Reading a nanobody's interface with a BrnT toxin

The target is a bacterial toxin of the BrnT family, and the binder is a nanobody (VHH) of 122 residues. Every structure and binding outcome here is a computational estimate, and none has been measured.

Target sequence: MVRTHFDWDDGNWPKCGKHGVSPEEIEYALVNEPLIAPDQRHSADEERLIAIGHNAEGRAMFVAITYRRKGNVEVIRPISARYMHAKELKRYAPYSSRT

Starting design: QVQLVESGGGLVQPGGSLRLSCAASGFTISTYSMGWYRQAPGKQRELVARFYTERLTEYADSVKGRFTISGDNAKNTVYLQMNSLKPEDTAVYYCNAYSIDSYDPGKFEDYWGQGTQVTVSS

Residues are numbered sequentially along each chain, with no antibody numbering scheme. The starting design makes most of its contacts through CDR3. There, Y98 and I100 lie against the target's strands, the first on L35, I36 and A37 and the second on A37, I50 and I52. The binder's D101, S102 and Y103 meet a target loop at D39 and R41, while its P105, F108 and D110 reach a helical region carrying E88, R91, Y92 and Y95. CDR1 touches the target's A37 and Q40, and CDR2 its I36, E47 and Y67.

Edits always refer to the binder. Each variant is made from, and compared with, the best design so far, called the reference. At first this is the starting design.

What is the expected affinity change for the I100F variant? Prediction: a decrease. The ring keeps isoleucine's contacts with the target's A37, I50 and I52 and adds L35 and I36. Farther along CDR3, a salt bridge to the target's R91 appears, but hydrogen bonds to its R91, Y92 and Y95 vanish. In this setting, the extra bulk seems to unsettle the loop's hold on the helix.

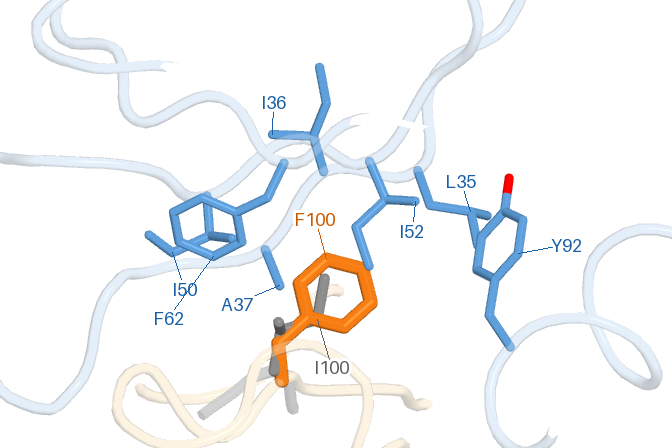
I100F near the target's A37, I50 and I52, with the old side chain gray, the new one orange and target residues blue. Each close-up shows one of several predicted models, with close polar atoms joined by dashes; the discussion ignores those that don't recur across predictions.

How would F108P change the interaction with the target? Prediction: it would weaken it. This CDR3 phenylalanine rests against the target's R91, Y92 and Y95, whereas proline reaches only Y95. Hydrogen bonds to the target's D39 and Y92 go too. Proline probably covers too little of the helix, and its restricted backbone may reshape the loop.

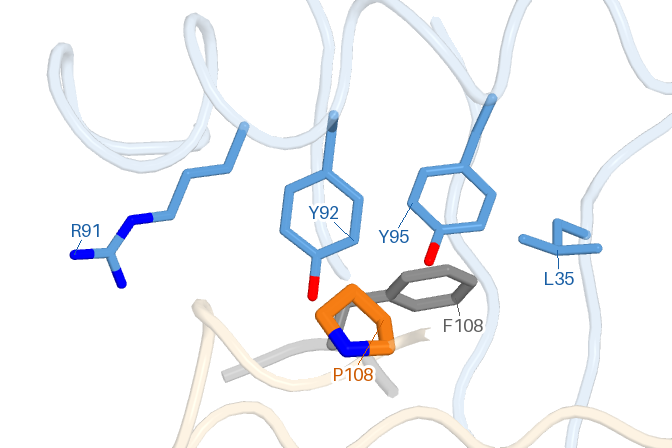
F108P beside the target's R91, Y92 and Y95.

How does S33H rate as a modification to binding? Prediction: very harmful, most likely. The small CDR1 serine sits against the target's A37, and with histidine the binder cannot be placed reliably. There are no new contacts to read, but a reasonable inference is that a ring has no room so close to the strand.

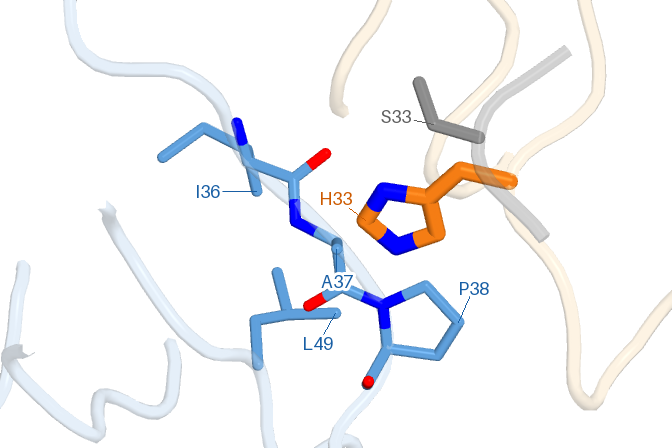
S33H with the target's I36, A37, P38 and L49.

Is the variant with Y52F and Y103L a weaker or stronger partner for the target? Prediction: weaker, it appears. In CDR2, the ring at 52 loses its hydroxyl and trades the target's I36 for P38, E47 and L49. In CDR3, leucine touches the target's R41 as tyrosine did. These contacts offer no clear explanation, and either edit could be responsible.

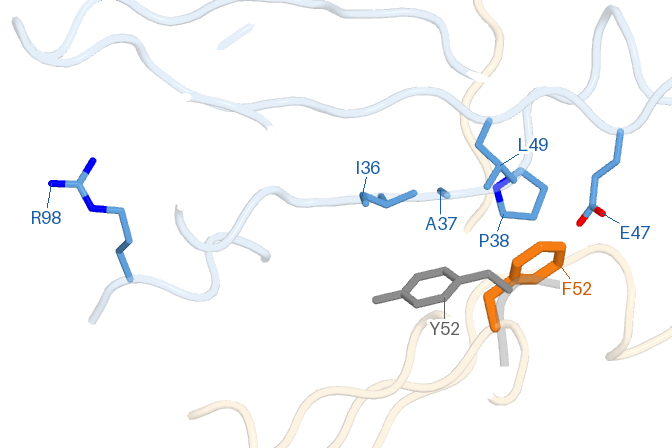
Y52F among the target's I36, P38, E47 and L49.

Is T53W expected to increase the binder's affinity? Prediction: no, a decrease is expected. Tryptophan at this CDR2 position touches the target's E47 just as threonine did, finding no new partner. Meanwhile the binder's L56 leaves the target's Y67, and the binder's Y98 loses its hydrogen bond to the target's I36 backbone. The large ring may simply displace its neighbours.

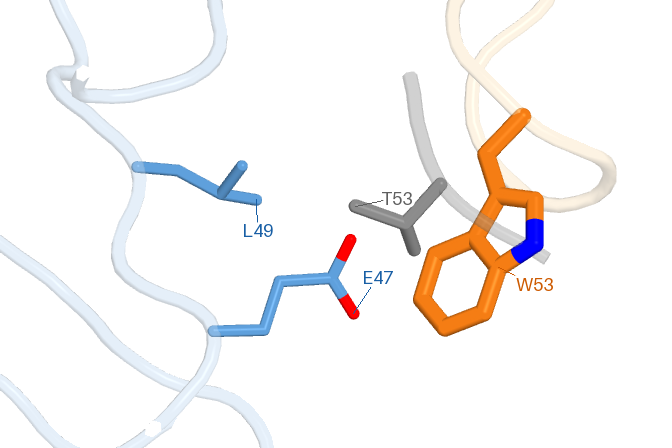
T53W next to the target's E47 and L49.

Could you say whether N96V with Y98R is a favourable change for binding? Prediction: no, strongly unfavourable. In the reference's CDR3, N96 only grazes the target's Y95, while Y98 covers the target's L35, I36 and A37. The variant has no dependable pose. A charged arginine on that nonpolar strand is a plausible cause, though the valine's share cannot be separated.

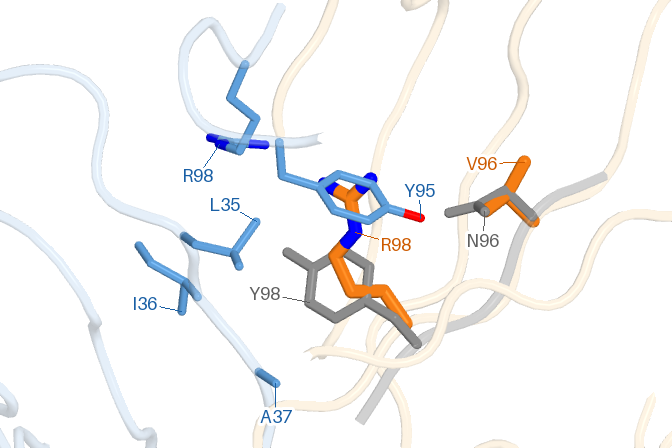
Y98R and N96V laid onto the earlier design's pose, near the target's L35, I36, A37 and Y95.

What affinity change is expected for Y98L? Prediction: an increase. Leucine gives up tyrosine's contact and hydrogen bond with the target's I36, keeps L35 and A37, and adds Y95. The binder's framework Y37 now also meets the target's Y95, and the binder's R50 reaches the target's L35. A compact hydrophobic side chain seems to let the surrounding surfaces settle together. This variant becomes the reference.

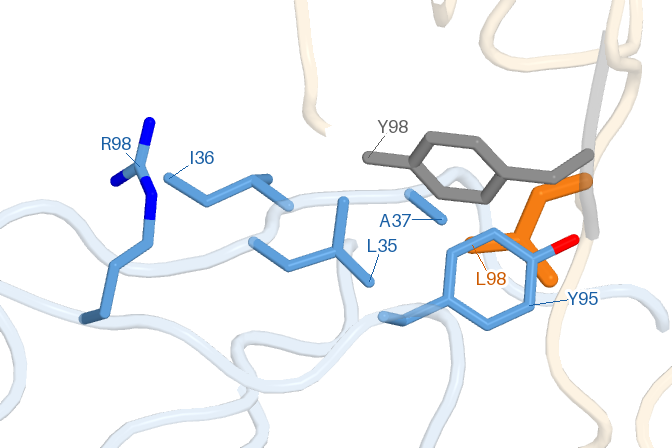
Y98L with the target's L35, I36, A37 and Y95.

How would L56M and D101L together change the interaction? Prediction: they would weaken it greatly. Methionine in CDR2 keeps leucine's contacts with the target's I36 and Y67 and adds L49. In CDR3, replacing aspartate removes the salt bridge to the target's R41, leaving a backbone hydrogen bond there, and the binder's S102 no longer bonds to the target's D39. Disruption of this polar patch is the likelier cause, although neither edit is tested alone.

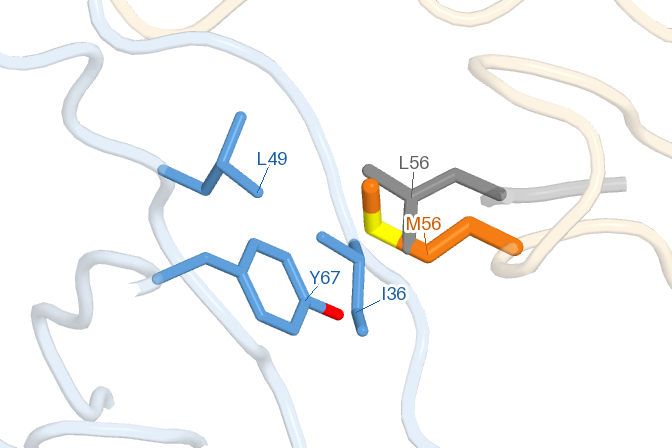
L56M beside the target's I36, L49 and Y67.

How does A97F rate as a modification to binding? Prediction: neutral, most likely. Alanine, near the start of CDR3, hardly reaches the target's Y95, while phenylalanine rests on its P38. Elsewhere the binder loses contacts with the target's E47 and E74 and a hydrogen bond to Q40. Gain and loss may cancel, and the edit is not kept.

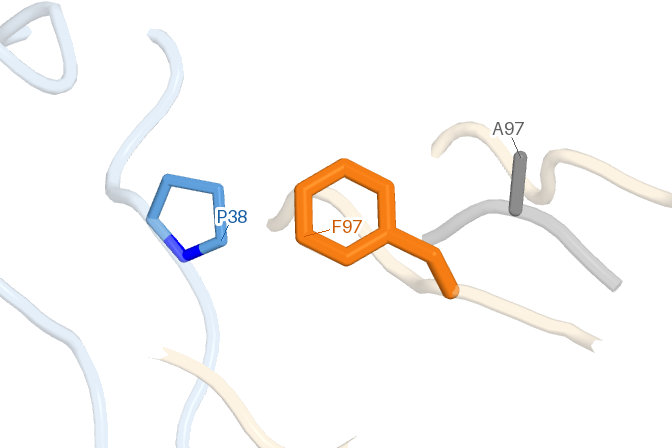
A97F next to the target's P38.

Is the variant with Y32D and R55T a weaker or stronger partner? Prediction: much weaker, it appears. In the reference, CDR1's Y32 only brushes the target's P38, while CDR2's R55 lies against the target's Y67 and forms salt bridges with E47 and E74. No trustworthy pose emerges for the variant. Losing the bridges could matter, but so could swapping an aromatic residue that may support CDR1 for a charge.

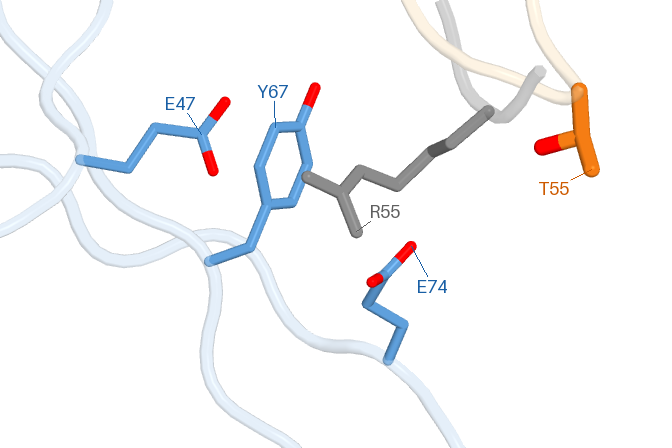
R55T with the target's E47, Y67 and E74.

Is N96F expected to increase affinity? Prediction: no, a decrease is expected. In the current reference, this CDR3 asparagine both touches the target's Y95 and hydrogen-bonds to it. Phenylalanine keeps only the touch. The binder's W112 gains a hydrogen bond to that tyrosine, but the binder's S33 loses one to the target's I36 backbone. A small polar side chain appears to suit position 96 better.

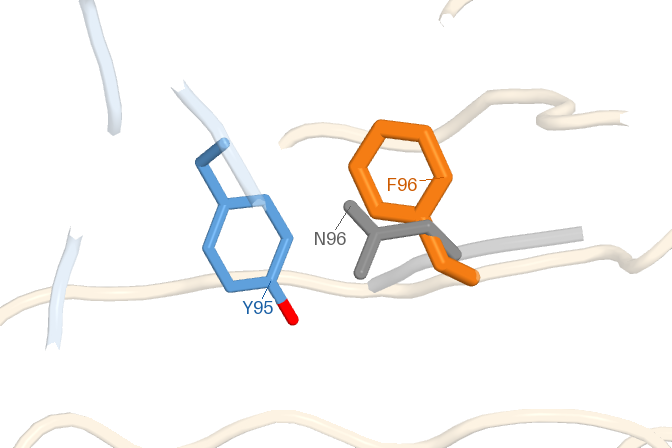
N96F beside the target's Y95.

Would R55L with I100F be a favourable change for binding? Prediction: yes, favourable. Leucine in CDR2 gives up the salt bridges to the target's E47 and E74, instead lying against R69 and bonding to it through the backbone. Phenylalanine in CDR3 keeps isoleucine's contacts with the target's A37, I50, I52 and Y92, along with the backbone pairing to P38 and Q40.

So the arginine's salt bridges are dispensable here. I100F alone fared worse in the starting design, which still had tyrosine at 98. Leucine there may leave room for the ring, or R55L may supply the gain. Both edits enter the reference.

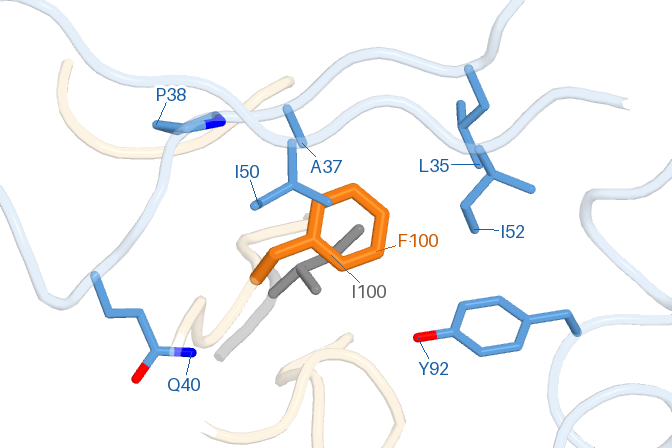
I100F among the target's A37, P38, Q40, I50, I52 and Y92.

What is the expected affinity change for F100V with Y103D? Prediction: a large decrease. Valine preserves CDR3's backbone pairing and its contact with the target's I50, but no longer reaches A37, I52 or Y92. Aspartate replaces tyrosine's packing on the target's R41 with a salt bridge, while the binder's D101 ends up near the like-charged D39 of the target. An underfilled hydrophobic patch and crowded negative charges could each contribute.

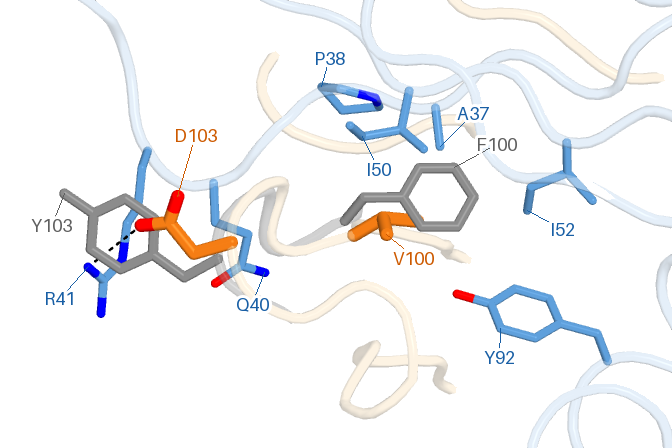
F100V and Y103D with the target's A37, R41, I50, I52 and Y92.

How would L56V change the interaction? Prediction: it would weaken it. Valine in CDR2 touches the target's I36 and Y67, as leucine does, so its own contacts explain little. The binder's neighbouring L55 moves from the target's R69 to E74, suggesting that the shorter, beta-branched residue seats the loop differently.

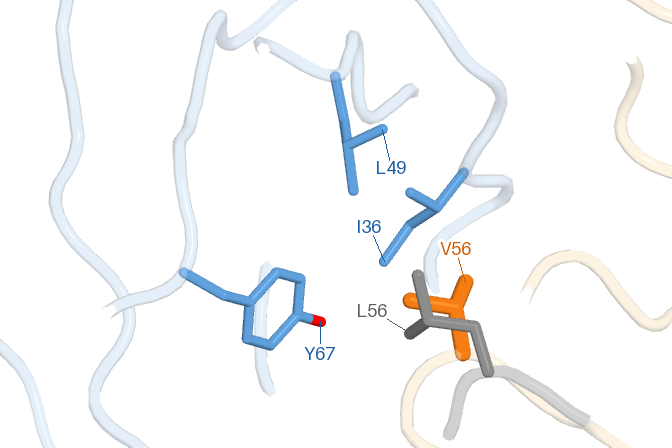
L56V near the target's I36, L49 and Y67.

How does S102Y rate as a modification to binding? Prediction: harmful, most likely. This CDR3 serine hydrogen-bonds to the target's D39 through side chain and backbone. Tyrosine abandons D39 and stretches across the target's I50, F62, A64, S80, A81 and R82, forming new hydrogen bonds, while the binder's P105 leaves the target's F62. Despite the wider reach, the serine's close fit to the target loop seems to be worth more.

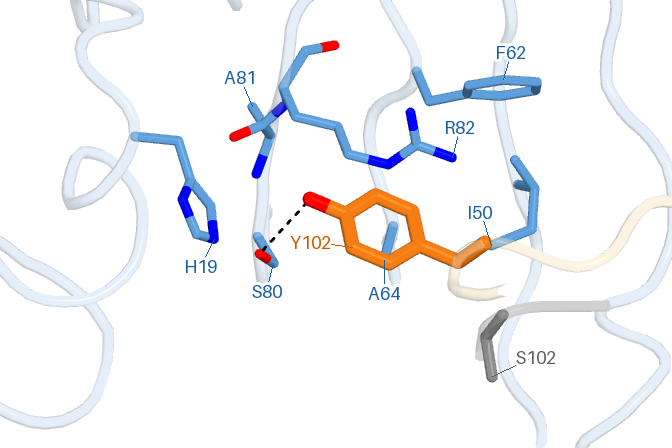
S102Y among the target's I50, F62, A64, S80, A81 and R82.

Is the variant with D101G and F108L, both in CDR3, a weaker or stronger partner? Prediction: weaker, it appears. Glycine loses the salt bridge to the target's R41 and only skims Q40. Leucine keeps the target's Y92 and Y95 but exchanges R91 for L35. The whole pose shifts, and the binder's S33 loses its hold on the target's I36 and A37. Either edit may have loosened an anchor.

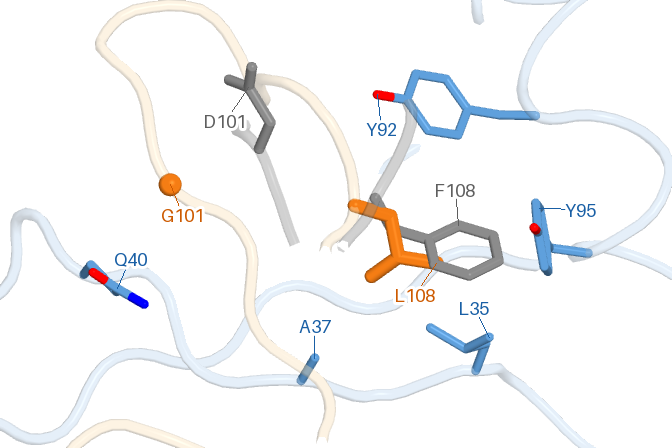
F108L and D101G near the target's L35, Q40, Y92 and Y95, with the old binder laid onto the new pose.

Is E109Y expected to increase affinity? Prediction: yes, an increase is expected. The CDR3 glutamate scarcely meets the target's Q40, whereas tyrosine lies against it. The binder's T31 gains a backbone hydrogen bond to that glutamine, and the binder's F108 reaches the target's I52. The ring probably gives Q40 a broader surface to rest on, and removing a charge from an acidic CDR3 may help. This variant becomes the reference.

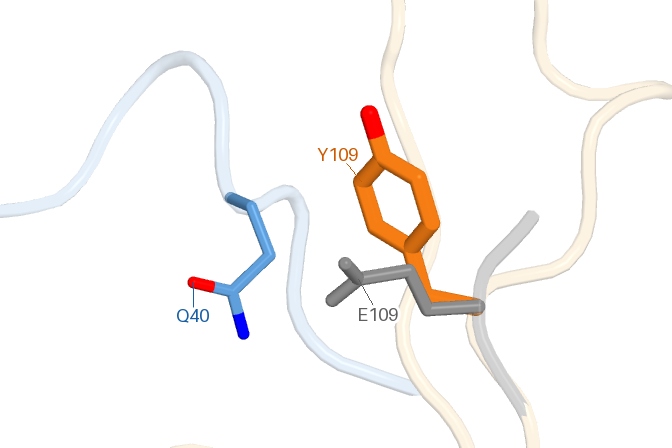
E109Y beside the target's Q40.

Could you say whether R50V with Y109F is favourable for binding? Prediction: no, strongly unfavourable. The CDR2 arginine rests on the target's L35, while valine makes no lasting contact. Phenylalanine in CDR3 still meets the target's Q40. The pose shifts, parting the binder's Y37 from the target's Y95 and the binder's Y52 from the target's P38 and L49. Losing arginine's long reach is a plausible cause, but the missing hydroxyl at 109 is not cleared.

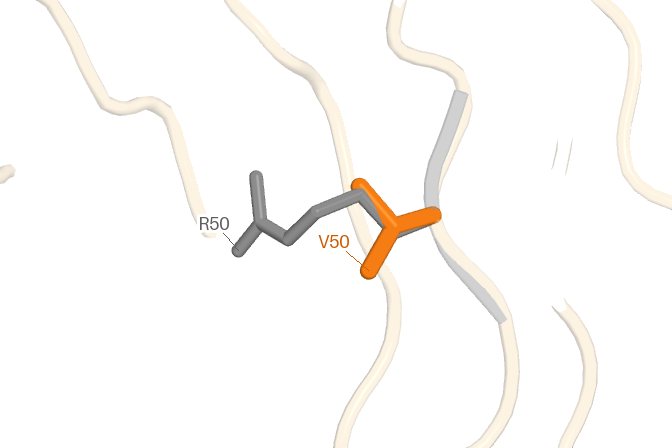
R50V, with the old binder laid onto the new pose and no target residue close enough to be drawn.

The best design overall carries R55L, Y98L, I100F and E109Y. It is predicted to bind far better than the starting design, and its interface is modelled with confidence.

Final design: QVQLVESGGGLVQPGGSLRLSCAASGFTISTYSMGWYRQAPGKQRELVARFYTELLTEYADSVKGRFTISGDNAKNTVYLQMNSLKPEDTAVYYCNALSFDSYDPGKFYDYWGQGTQVTVSS

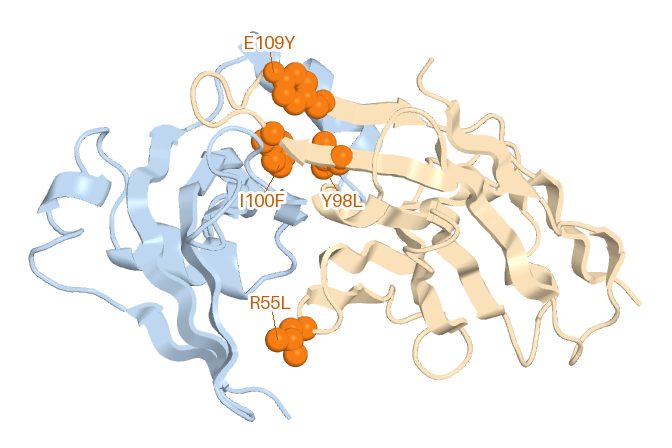
The whole final complex, with the target pale blue, the binder pale orange and the side chains that differ from the start as orange spheres.

For this target, the predictions favor a CDR3 that joins nonpolar strands, a polar loop and a helix. On the strands, they favor leucine at binder position 98 against the target's L35 and A37, and a substantial hydrophobic residue at 100 over the target's A37, I50 and I52. Phenylalanine serves there in the company of L55 and L98. At the target's loop, they favor serine at 102 for D39, tyrosine at 109 for Q40 and, judging only from paired edits, aspartate at 101 for R41. At the helix, they favor the binder's F108 across the target's R91, Y92 and Y95, with the binder's N96 bonding to that last tyrosine.

Around this core, the predictions favor a small residue at binder position 33, leucine at 56 and, less certainly, leucine at 55 and arginine at 50. They disfavor bulky rings at 33, 53, 96 and 102 and proline at 108, and paired edits cast suspicion on a charge at 98 and a small side chain at 100. Above all, they favor side chains that fit while preserving their neighbours' hold on the target, even over those that touch more of it.